Designing a minibinder against an actinomycete tyrosine phosphatase domain

A tryptophan on one of the target's helices is the most distinctive residue of this site, which also takes in acidic side chains and several loop arginines. The target is a tyrosine-specific protein phosphatase domain-containing protein from Actinomycetes, and the binder was a helical miniprotein of 94 residues. All structures and binding effects here came from computed models and their scoring, with nothing measured.

Target sequence: MRPEVFEVAAPGRLGWMARPRGGDWLDDEMAGLRGLGVDTLVCLLTRPEPAVLELEGEREAAHRAGLEPRWLPVVDRSVPAASALRAEADVPAERVEAGRFVVTHCRLGIGRSAMLAAVLVRLGEAPHAVWGRLERARGRPVPDTGEQYELVARLGRRGAAP

Starting binder: GLEEEIDRFARAVLNIDPNDPEAAKELLEDFRENSEEMVEYAKSDPEFKAYFEELVEDMEKLNDFEGMDYIEREKLLVKIEKSLYRQERIVERQ

Computed backbone of the complex, before any changes:
Amino acid sequence: MRPEVFEVAAPGRLGWMARPRGGDWLDDEMAGLRGLGVDTLVCLLTRPEPAVLELEGEREAAHRAGLEPRWLPVVDRSVPAASALRAEADVPAERVEAGRFVVTHCRLGIGRSAMLAAVLVRLGEAPHAVWGRLERARGRPVPDTGEQYELVARLGRRGAAP
Amino acid sequence: GLEEEIDRFARAVLNIDPNDPEAAKELLEDFRENSEEMVEYAKSDPEFKAYFEELVEDMEKLNDFEGMDYIEREKLLVKIEKSLYRQERIVERQ
């Protein structure tokens, strides 16, 4: 039951989740993810969220459990520059292409969906289709904003000038 | 059962957006009406009772959630979540 991972279909394996339990529960959470076959855990939180959520020890707990931790901060509900999002999506996408099970998390498991959409586009999914896939996987409406929708549409044009 | 009840509230807290005070109010109302199994168990287990009493105090602070700033809201939600996890752990040891 915990941790709860929502898998989205891709040539490797990609999932998303709400934040893991913090503090004294971190080792249990990381062991649970490892037991599900997770290889790479990507934290999308920005400062000061890890401190408030008691996740400052997440990286070390992930290492102890044999996971590869990555920190790719994405501001909640905002839209980063397209070039930055494209570059950051390469990290999880490369692991998925290598056959690794990659799981991303944020605060609620839905609020930073543009990163997951960007990863799916980088893996070859059509930009107009990724949102339906993410929505089905999590059971909640995405994206949060039309700006996120338009950002991901721009990524799918393979870097072509506007 | 009791474990399902605790898990349900833990999931509900986990899914609250601090910018959505209506969700916090709904959680408080749900807790007031639907925590009977936890109330009953607290009568027989002193360690559970201590954590449950702390949970009740923090849940009642959700009544003032809209008046809190964002960091205060986050801290309250984390505190409630941790209390539910501790109660879950106590029940699992039994």

The starting binder could not be placed reliably on the target. Each step made one or two replacements in the current lead, meaning the best design up to then, and was compared with it.

Step 1. E74K and E81V, both in the binder's fourth helix, gave a predicted loss. One acid became a base and the other a hydrophobic residue. Neither design had a trustworthy binding position, so contacts could not explain the result, and the starting design stayed.

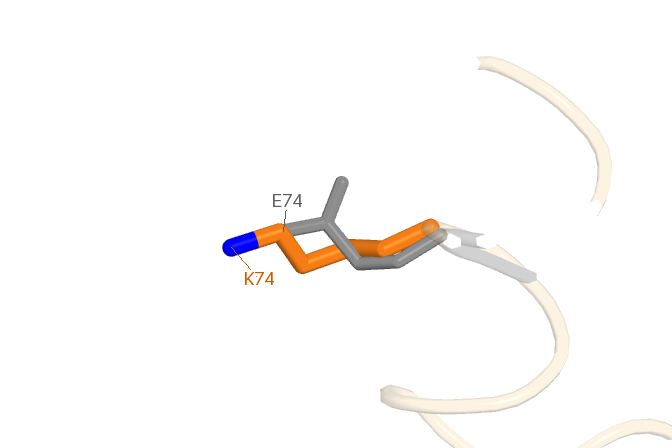
E74K, with the old binder laid onto the new pose and no target residue near enough to draw; in close-ups, old side chains are gray, new ones orange and target residues blue. Only one of the repeated predictions is pictured each time, with dashes for its possible hydrogen bonds; the discussion ignores those that don't recur across predictions.

Step 2. With E74L and Y85R, the binder was predicted to bind worse. This pair also removed negative charge and added positive charge on helix 4. Its placement remained uncertain, and it was dropped.

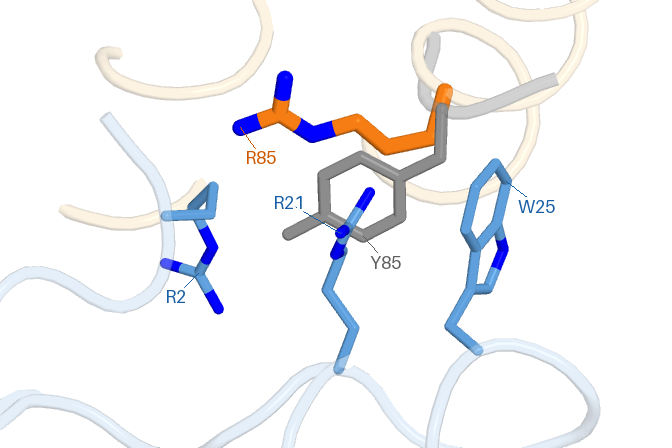
Y85R with target R2, R21 and W25.

Step 3. P18L and E74K were expected to reduce affinity. The charge reversal at 74 now came with a more flexible backbone in the loop after helix 1. Again there was no dependable interface to interpret, and neither was kept.

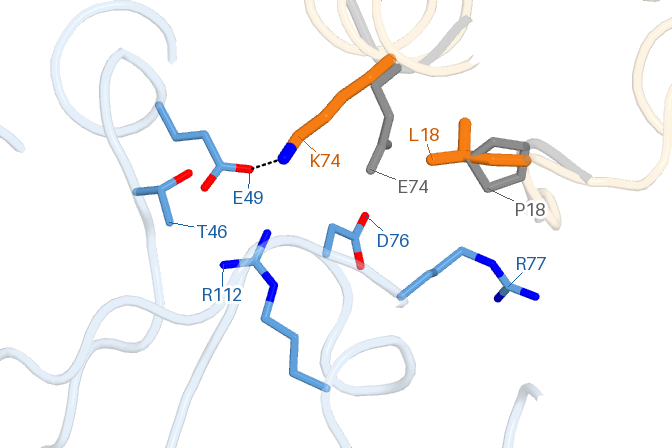
E74K and P18L with target T46, E49, D76, R77 and R112, the old binder laid onto the new pose.

Step 4. For E74Y and E81R, predicted affinity was lower. An aromatic ring and a base in place of these acids did not settle the binder onto the target, and the starting design remained the current lead.

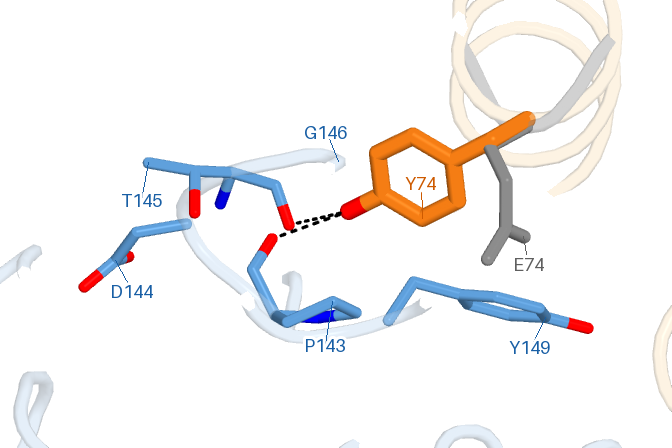
E74Y with target P143, D144, T145, G146 and Y149, the old binder laid onto the new pose.

Step 5. E81Q and R86Y produced a predicted gain. The binder now had a defined position, with Q81 hydrogen bonding to target R19, while Y86 lay against target W25 and hydrogen bonded to target D24. Tyrosine plausibly suited that spot by offering a ring to the tryptophan and a hydroxyl to the acid. Neither replacement was tested alone, and both were carried forward.

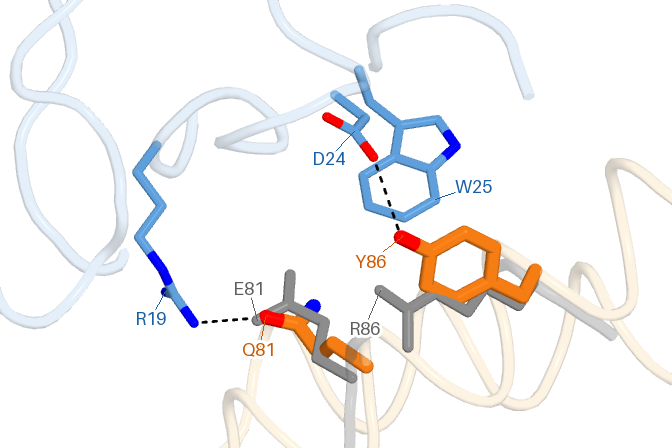
R86Y and E81Q with target R19, D24 and W25.

Step 6. D7E, in helix 1, was predicted to bind better. Both the old and new side chains rested against target M1, and binder R89 lost a hydrogen bond to the backbone of target D24, so the contacts offered no clear explanation. Glutamate's longer reach or greater preference for helices may have helped. This became the current lead.

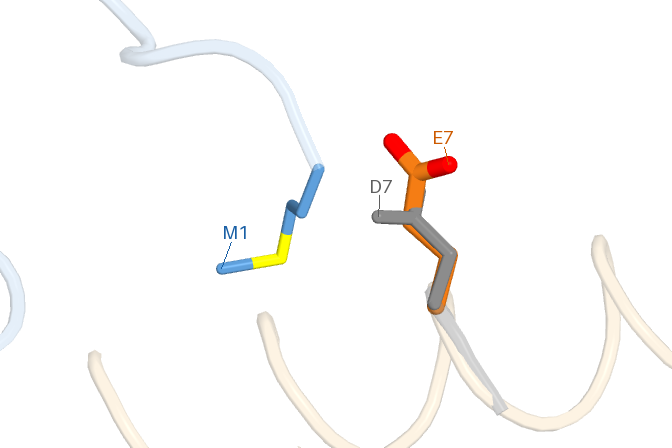
D7E with target M1.

Step 7. E7D together with R89Q brought a predicted loss. Binder R89, on helix 4, had lain along target W25 and formed a salt bridge with target D28, whereas the shorter, neutral glutamine only grazed W25. D7 had no consistent hold on target M1, and binder L14 slipped off target R19. The reversal at 7 undid the previous step, so the cost could not be assigned to R89Q alone. Both were discarded.

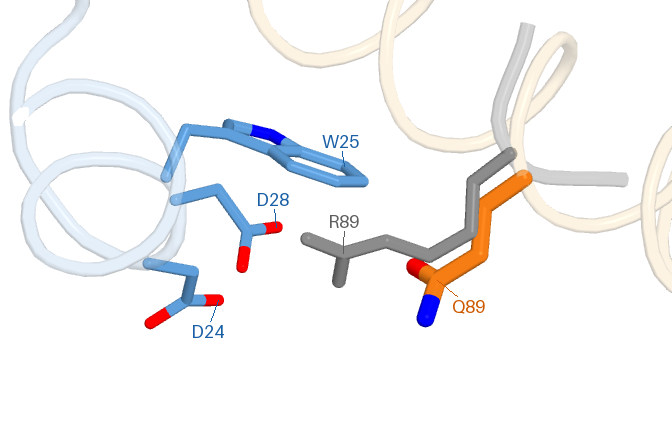
R89Q with target D24, W25 and D28.

Step 8. V78T and K82F were expected to reduce affinity sharply. In the current lead, both helix 4 residues touched target E54, and K82 also formed a salt bridge with it and leaned on target W25. The variant had no reliable placement. Phenylalanine could not replace the lysine's charge, a likely cause, though the more polar threonine may have contributed. The pair was rejected.

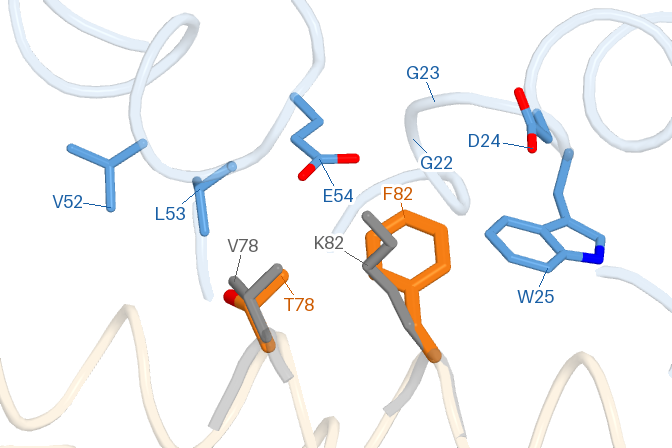
K82F and V78T near target W25, V52, L53 and E54, the variant laid onto the earlier design's pose.

Step 9. K82Y with Y85V gave a large predicted loss. Besides giving up the lysine that paired with target E54, this removed a helix 4 ring that had touched target M1, R21 and W25. The model could no longer position the binder with confidence, and neither replacement was kept.

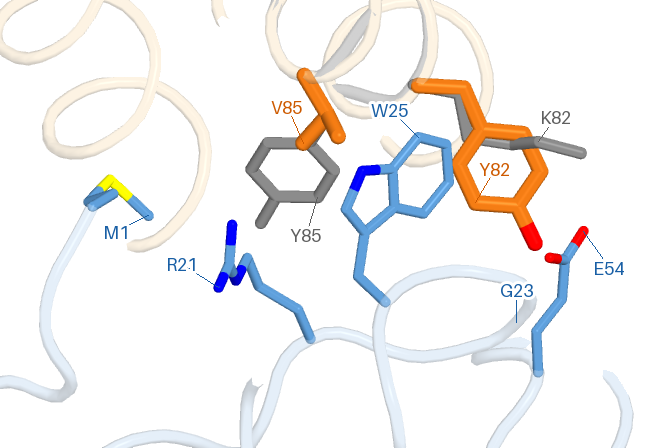
K82Y and Y85V near target M1, R21, W25 and E54, the variant laid onto the earlier design's pose.

Step 10. With E74Q alone, predicted affinity was lower. Glutamine still touched target V52 and R107 but could not keep the glutamate's salt bridge to R107, and the backbone of binder I16 lost its hydrogen bond to the same arginine. Because the two side chains are nearly the same shape, this was good evidence that the negative charge mattered. E74 stayed.

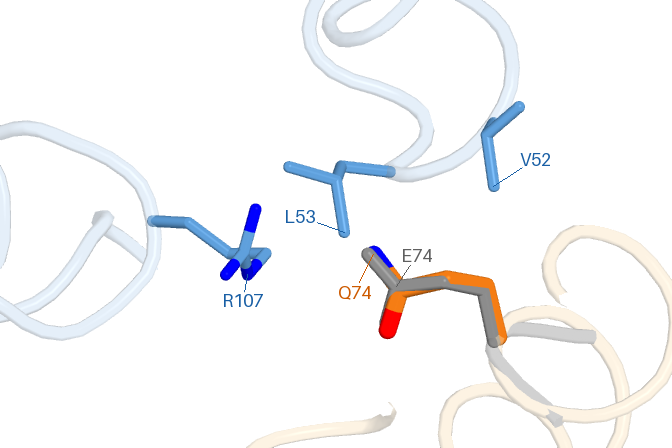
E74Q with target V52, L53 and R107.

Step 11. The loop replacement D17L was predicted to bind far worse. Binder D17 had sat against target L108, so leucine might have seemed a natural partner, yet the binding position became uncertain. That contact did not explain the result. The aspartate may have shaped its own loop or suited the positive charge nearby, and it was retained.

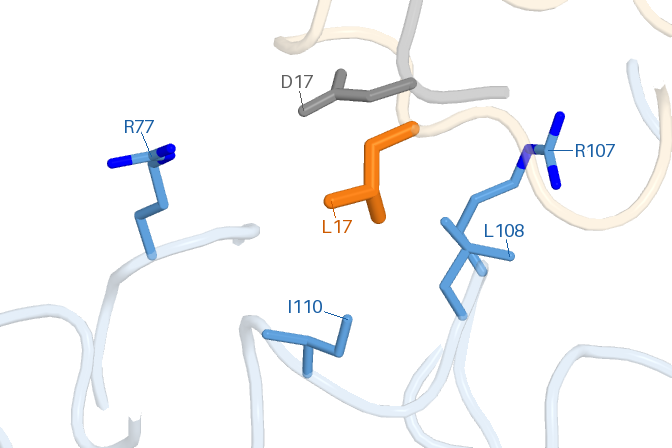
D17L with target R77, R107, L108 and I110.

Step 12. E74K and V78A led to a large predicted loss. The binder's salt-bridge partner for target R107 became a like charge, and the valine that had touched target E54 was trimmed. No dependable placement remained. Repulsion from R107 would fit step 10, but the share due to V78A was unknown. The current lead stood.

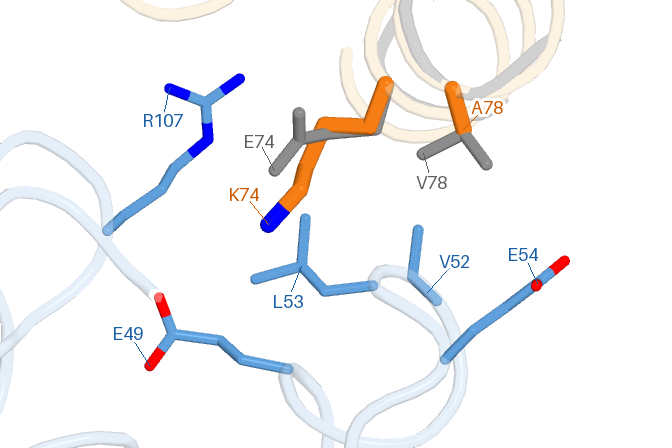
E74K and V78A near target V52, E54 and R107, the variant laid onto the earlier design's pose.

Step 13. Y86T and E88Q left predicted affinity about the same. T86 lost the hydrogen bond to target D24 and only brushed target W25. Q88, further along helix 4, still touched target M1 but gave up a hydrogen bond to its backbone and a salt bridge to target R21. Binder R89 regained its bond to the target D24 backbone, perhaps compensating. The variant was not adopted, but it suggested that Y86 and E88 were not essential.

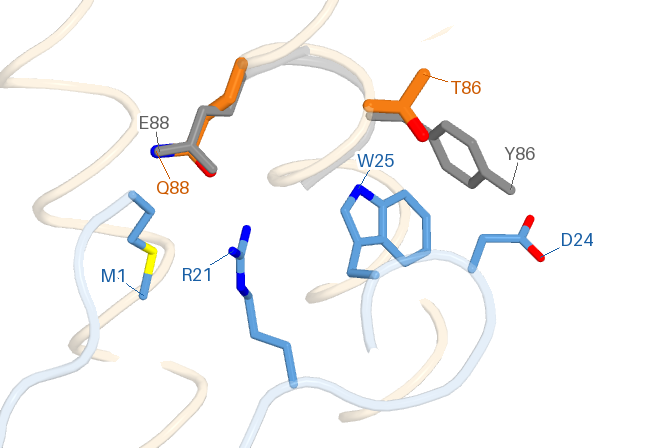
E88Q and Y86T with target M1, R21, D24 and W25.

Step 14. V78W and K82Y were predicted to bind much worse. Bulky rings replaced the valine and lysine beside target E54, and the binder lost its defined position. Crowding and the missing salt bridge were both plausible causes. Like the earlier designs with an aromatic residue at 82, this one was dropped.

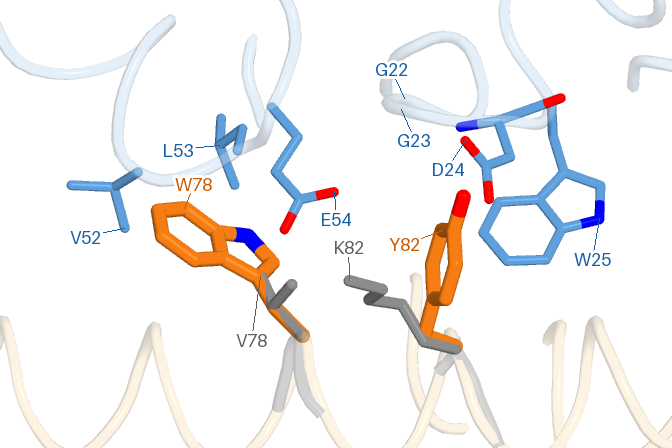
K82Y and V78W near target W25, V52, L53 and E54, the variant laid onto the earlier design's pose.

Step 15. R11K and E74L were expected to reduce affinity. Binder R11, on helix 1, had touched target M1, hydrogen bonded to the backbone of target R2 and paired with target E4. Lysine, lacking arginine's broad hydrogen-bonding head, made only glancing contact with M1 and E4. L74 stayed against target V52 but let go of target R107. Binder Y70 gained a hydrogen bond to target E49, while binder R89 lost its salt bridge to target D28. Either replacement could have been responsible, and neither was kept.

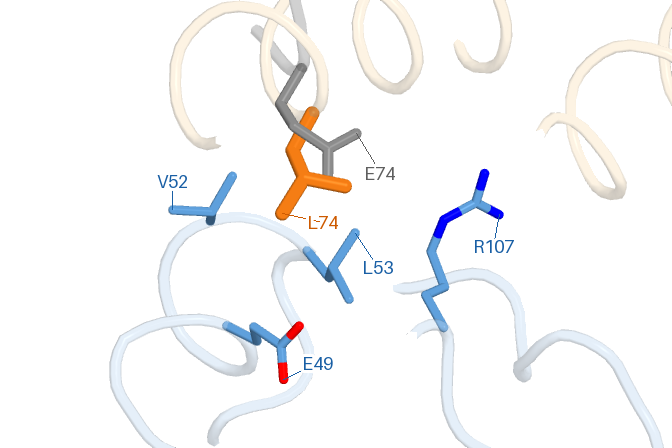
E74L with target E49, V52, L53 and R107.

Step 16. N19R and Y85S gave a predicted gain. In the binder's loop, N19 had made no lasting contact, but the arginine formed a salt bridge with target D76 and lay against target R77 despite their like charges. S85 left target M1, stayed against W25 and hydrogen bonded to R21. Binder L14 and Q81 now touched target R21, perhaps using room the ring had vacated, and binder R89 bonded to the target D24 backbone. In exchange, binder R11 lost its salt bridge to target E4, and L14 no longer leaned on target A18 and R19. The pair entered the current lead with its separate effects unresolved.

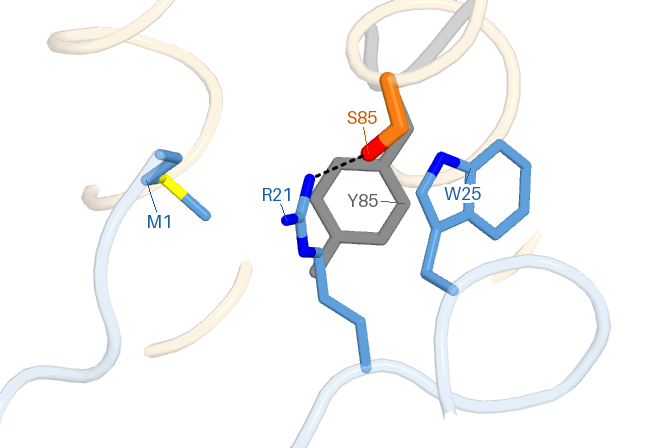
Y85S with target M1, R21 and W25.

Step 17. L14I and I16T were expected to enhance affinity. Position 14, in helix 1, still touched target R21, but its backbone hydrogen bond moved from target R19 to R107. T16, in the loop, kept the backbone bond to R107 that isoleucine had made, and binder I71 came against target V52. A small reseating around R107 may explain the gain, though neither replacement could be credited alone. Both were kept.

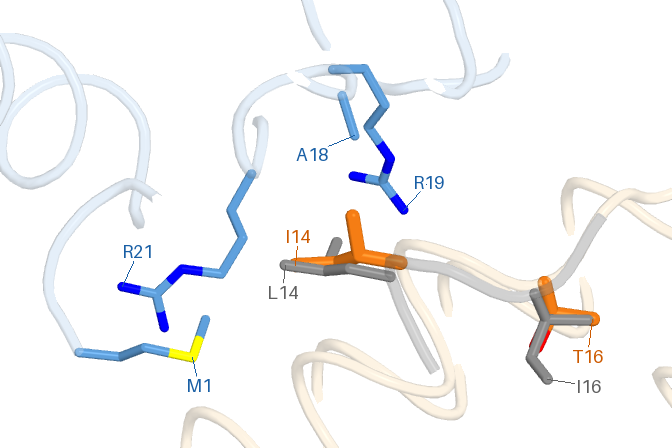
L14I and I16T with target M1, A18, R19 and R21.

Step 18. For S85E and R89L, predicted affinity was much lower. E85 traded serine's hydrogen bond to target R21 for a salt bridge and still touched target W25. L89, however, kept none of the arginine's contacts with target D24, W25 and D28. Binder I14 and Q81 also came away from R21, and binder E88 lost its bond to the target M1 backbone. Removing R89 and crowding R21 could each have outweighed the new salt bridge, and the pair was rejected.

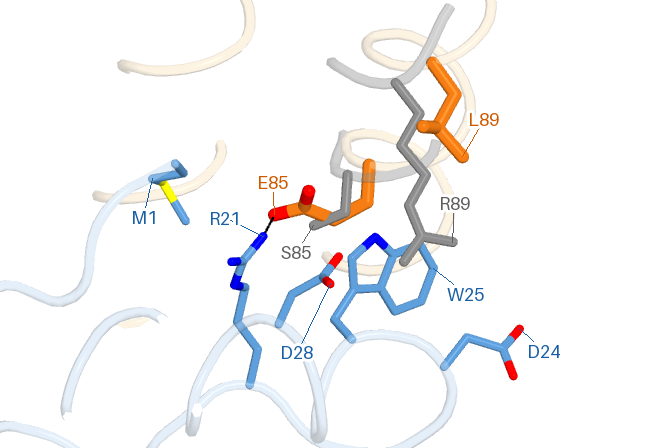
S85E and R89L with target M1, R21, D24, W25 and D28.

The best design overall came from step 17 and carried D7E, L14I, I16T, N19R, E81Q, Y85S and R86Y. It had a confidently modelled interface and was predicted to bind far better than the starting binder.

Final binder: GLEEEIERFARAVINTDPRDPEAAKELLEDFRENSEEMVEYAKSDPEFKAYFEELVEDMEKLNDFEGMDYIEREKLLVKIQKSLSYQERIVERQ

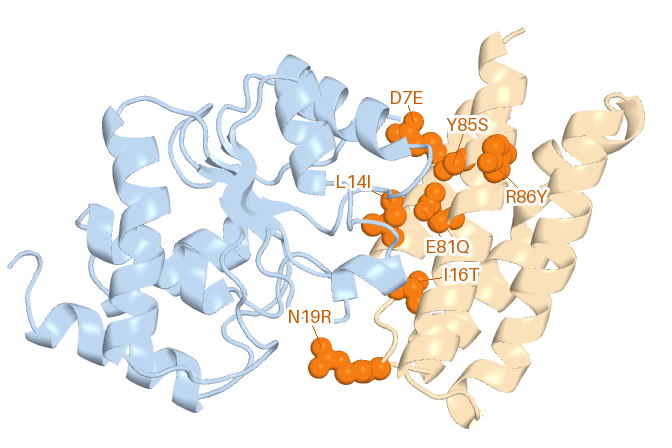
The whole final complex, with the target pale blue, the binder pale orange and the side chains that differ from the start as orange spheres.

The predictions favored a helix 4 that matched the target's charges while surrounding its W25. That meant an acid at binder position 74 for target R107, and long basic side chains at 82 and 89 that could lie against W25 while reaching target E54 and D28. The charge at 74 was tested alone, whereas the case for K82 and R89 rested on paired replacements. The favored design also had a compact valine at 78, by then against target L53, and a neutral Q81 and small polar S85 beside target R21. Y86 and E88 appeared more negotiable.

On helix 1 and the following loop, the models favored E7 and R11 at the target's N-terminus, I14 and T16 with their backbones bonded to target R107, an aspartate at 17, and an arginine at 19 for target D76. They argued against neutralizing or reversing the charge at 74, putting aromatic rings at 82, removing the arginine at 89, or placing leucine at 17, even beside the target's hydrophobic L108.